The target is a bacterial outer membrane protein beta-barrel domain-containing protein.

Target sequence: MRTYLCAFGLLAALLGAAPAHAQFSNRSLGLSLGYMDFKETAGLAGTPFIGLEGSLYIENGFEVVSLSKLMFPKDTYASPEKRVVGLAPSLGIRYLLLEESIRPYIGTDVSYLIVFKDSISNFVGIGPNAGVDFFLSDSVSLGVRAQYNFYIALNEDTQTSLTGSVGLATYF

Starting minibinder sequence: DSDEEIEKLPPGARQYARFRKQKKELEDKGGDPDAVIKRQLEALFLLFFFSLSKKKGSGIDYFILFLKVFL

All structures and binding effects described here are computed predictions, not measurements.

The L44H/F66M mutant is predicted to be neutral, so the starting design is retained. Binder H44 stays against target V64 and hydrogen-bonds to S66, while binder position 66 trades target L29 for L52 and S68. These exchanges may roughly cancel.

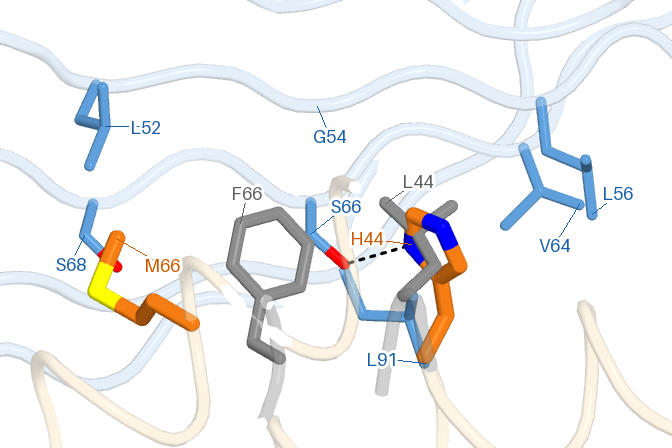
L44H and F66M near target L52, V64, S66 and S68, with old side chains gray, new ones orange and target residues blue. The close-ups each come from a single predicted structure, whose polar contacts are dashed; the text follows the consensus of the predictions, so the two can differ.

With F70E and L71M, the modelled interface deteriorates. Both original residues touch target F172 and hydrogen-bond through their backbones to target R27, whereas neither replacement keeps a stable contact. The binder's C-terminus appears to lose its anchor.

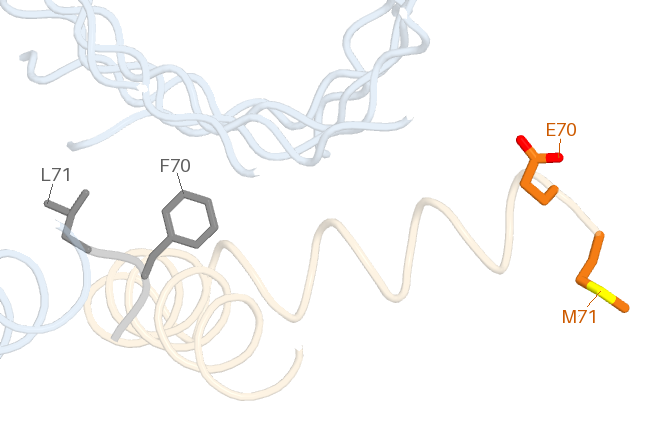
F70E and L71M, with the old binder superimposed on the new pose.

F70S alone is also predicted to be deleterious. Serine loses the contacts with target R27 and F172, and the binder shifts position. Although the bond to R27 comes from the backbone, the aromatic ring probably helps hold it in place.

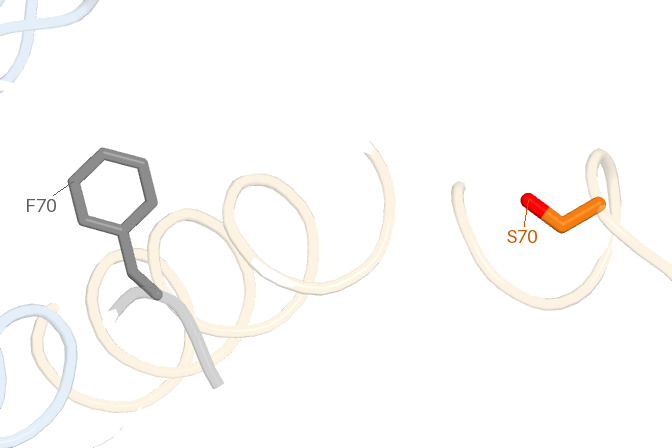
F70S, with the old binder superimposed on the new pose.

V36I leaves predicted binding essentially unchanged and is not adopted. Either side chain, in binder helix 3, rests against target F24, so the extra carbon seems to add little.

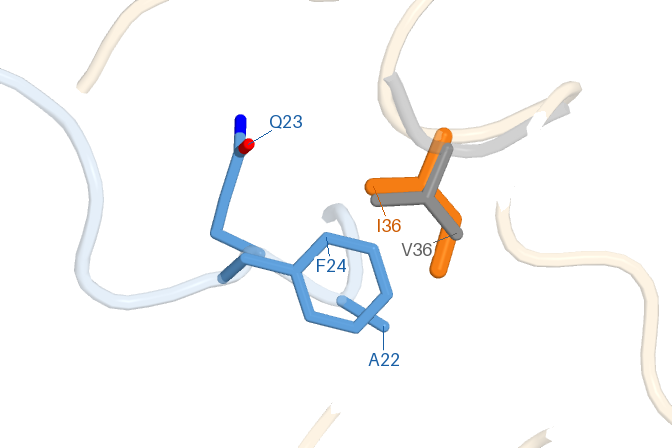
V36I beside target A22, Q23 and F24.

The P11L/Y16P mutant is predicted to bind more tightly and becomes the best design so far. In helix 2, L11 extends proline's contact with target S137 to F135 and D138, and its backbone hydrogen-bonds to S101. Binder P16 stays on target Y57 but gives up tyrosine's hydrogen bonds to E63 and R103. Nearby, binder P10, G12 and A13 engage the target loop at E99 and E100. This closer fit may outweigh the salt bridges lost elsewhere, though neither mutation can be credited alone.

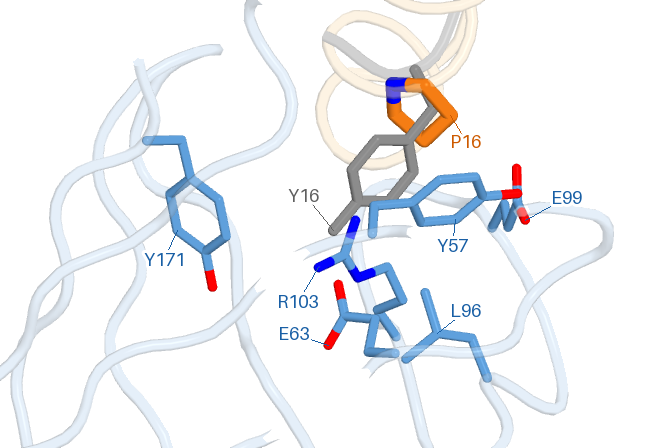
Y16P among target Y57, E63, E99 and R103.

Adding L11Y and L44E is predicted to be neutral, and neither is kept. Binder Y11 preserves leucine's contacts and adds target L136. Binder E44 still lies against target V64 and hydrogen-bonds to S66, which may offset the cost of placing a carboxylate among nonpolar residues.

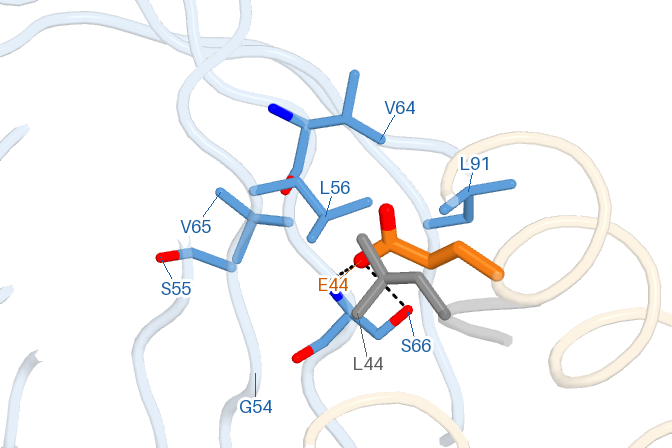
L44E near target L56, V64, S66 and L91.

Together, P10I and L47V make the modelled interface deteriorate sharply. Binder I10 loses proline's contact with target E100, and its neighbours L11 and G12 lose backbone hydrogen bonds to the same loop. In helix 3, leucine reaches target L52 and S66, but the shorter V47 only grazes S66 and S68. Either loss could be responsible.

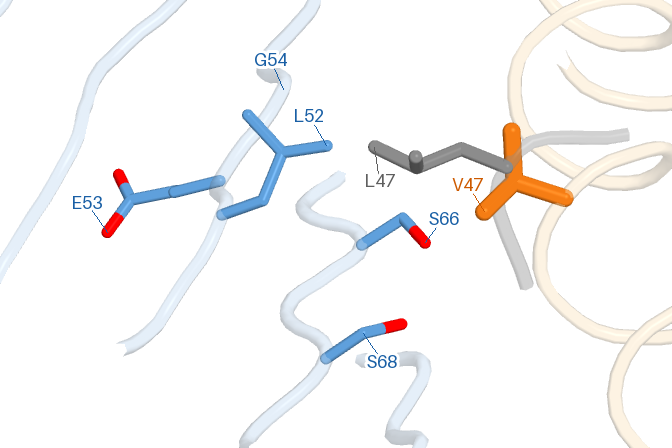
L47V near target L52, S66 and S68.

The Q15N/S51P pair is predicted to be beneficial and is carried forward. Binder N15 loses glutamine's hydrogen bond to the target R27 backbone and scarcely reaches the surface. Binder P51 loses serine's bond to target S68 but stays against L87. These local losses do not explain the gain, which may come from helix 3 resettling, as binder L44 gains target L91 and binder F48 gains V110 and Y112.

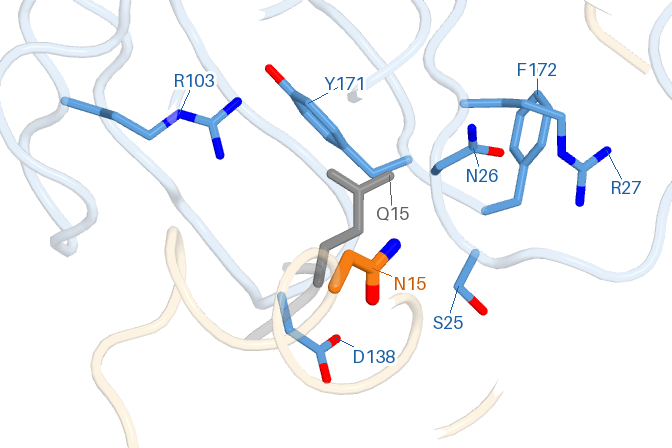
Q15N near target S25, R27, D138 and Y171.

L44R is predicted to be strongly deleterious. Leucine sits among target L56, V64 and L91, whereas the mutant cannot be placed reliably on the target. Histidine and glutamate are tolerated here in double mutants, so arginine's length or positive charge is a likelier cause than polarity alone.

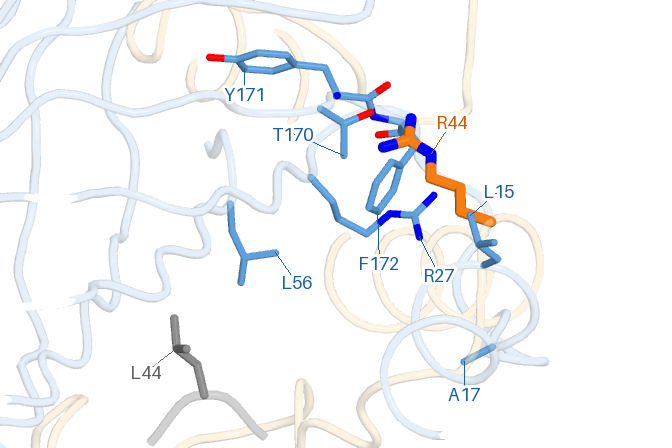
L44R superimposed on the earlier design's pose, with target R27, L56, Y171 and F172.

The A13F/L41Y mutant is predicted to bind much more weakly. Binder F13 keeps alanine's contact with target E99, adds a backbone hydrogen bond to it and reaches E100. Binder Y41, however, leaves target V64 and only brushes L56. Tyrosine may fit poorly against the barrel, but its effect cannot be separated from that of A13F.

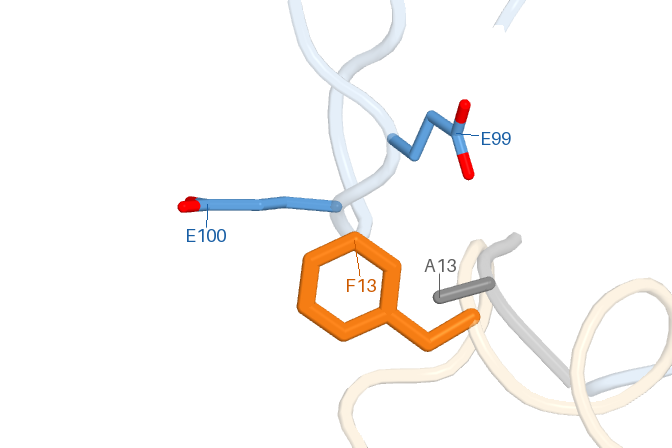
A13F beside target E99 and E100.

For L26V the prediction is neutral, and the best design so far stands. Both residues contact target F24 from helix 2, suggesting that a smaller aliphatic side chain suffices.

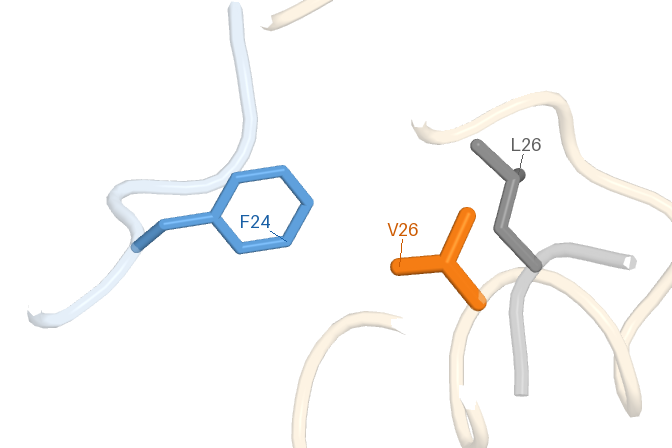
L26V beside target F24.

Combining I37F with F49S is predicted to be deleterious. Binder F37 lies against target I58, which isoleucine only skims, while S49 loses a marginal contact with target Y112. Binder F19 also loses I58, so the new ring may displace an existing contact.

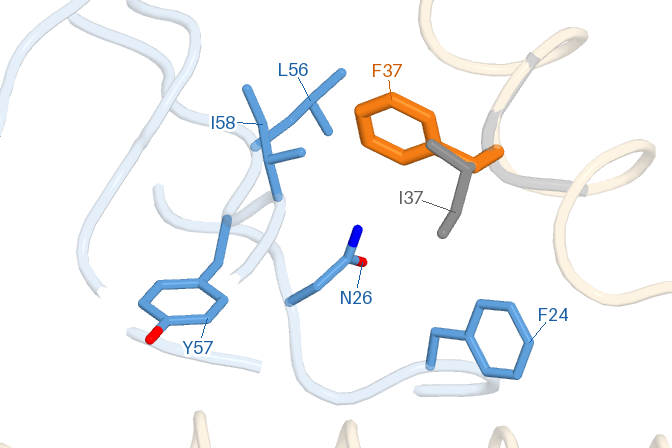
I37F near target F24, L56 and I58.

The modelled interface deteriorates with A13S and P16Y. Binder S13 replaces packing against target E99 with a hydrogen bond to its backbone, and the restored Y16 regains target E63, L96 and R103. Yet binder G12 loses its backbone bond to target E100, hinting that the fit against this loop matters more than added side-chain contacts.

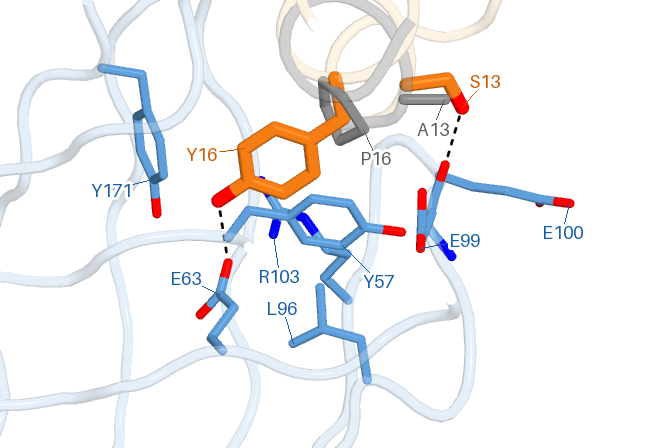
P16Y and A13S near target Y57, E63, E99 and R103.

With G59I, the modelled interface improves, and the mutation is kept. Glycine makes no persistent contact, whereas isoleucine in helix 4 reaches target F116. Binder Y62 also gains target L87 and P89, and binder F63 gains S68. The added hydrophobic side chain plausibly helps seat this helix along the barrel.

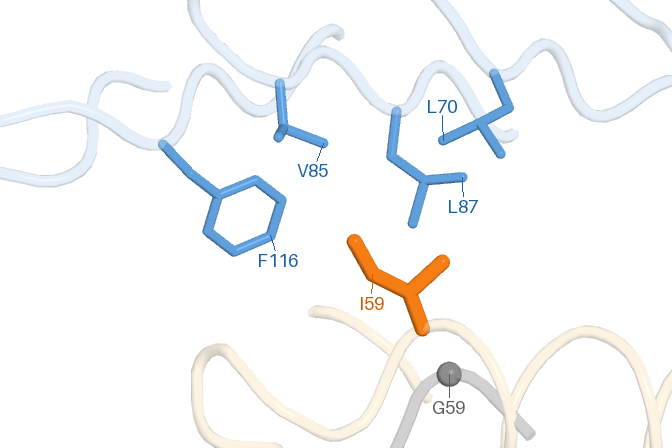
G59I near target L70, V85, L87 and F116.

The F48V mutant is predicted to bind more weakly. Binder F48 spans target P89, S90, L91, V110 and Y112, with a backbone hydrogen bond to Y112. Valine retains only L91 and is presumably too short to bridge these strands.

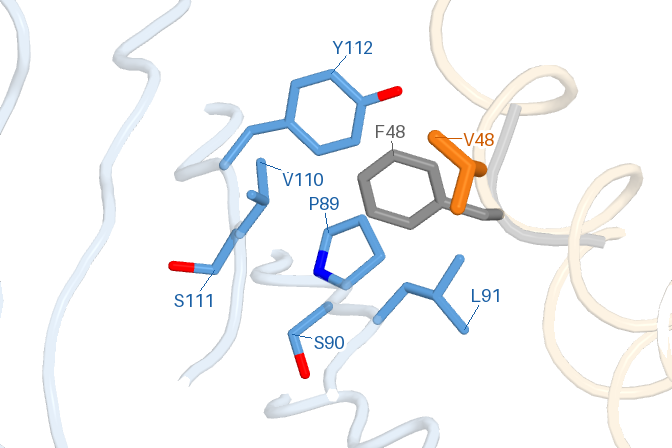
F48V near target P89, L91, V110 and Y112.

The best design overall carries P11L, Q15N, Y16P, S51P and G59I. It is predicted to bind far more tightly than the starting design, with a confidently modelled interface.

Final sequence: DSDEEIEKLPLGARNPARFRKQKKELEDKGGDPDAVIKRQLEALFLLFFFPLSKKKGSIIDYFILFLKVFL

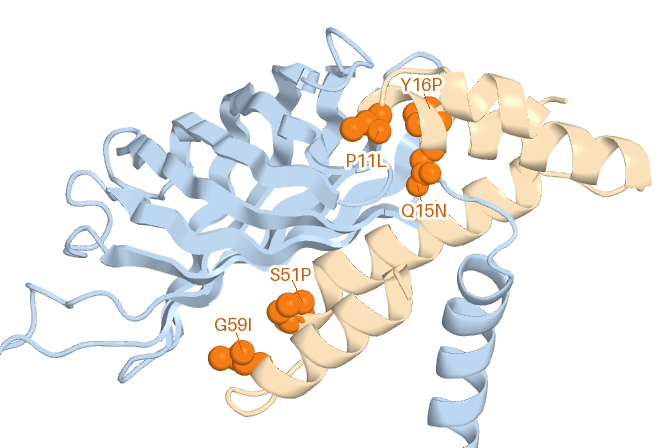
The final complex, with the target pale blue, the binder pale orange and side chains that differ from the start as orange spheres.

Against this target, the predictions favor broad hydrophobic coverage of the barrel strands. Aromatic residues at binder positions 48 and 70 and isoleucine at 59 have the clearest support, each from a single mutation. Leucine suits positions 41, 44 and 47, although 44 also accommodates polar residues that hydrogen-bond to target S66. Around target F24, modest aliphatic changes at binder 26 and 36 make little difference.

At the target's E99–S101 loop, the predictions favor a close backbone fit, with binder P10, L11, G12, A13 and P16. This arrangement, like N15 with P51, is supported only in combination. The predictions disfavor arginine at 44, valine at 48 and serine at 70, as well as combinations that add side-chain contacts while disturbing the loop's backbone hydrogen bonds or the existing packing along the barrel.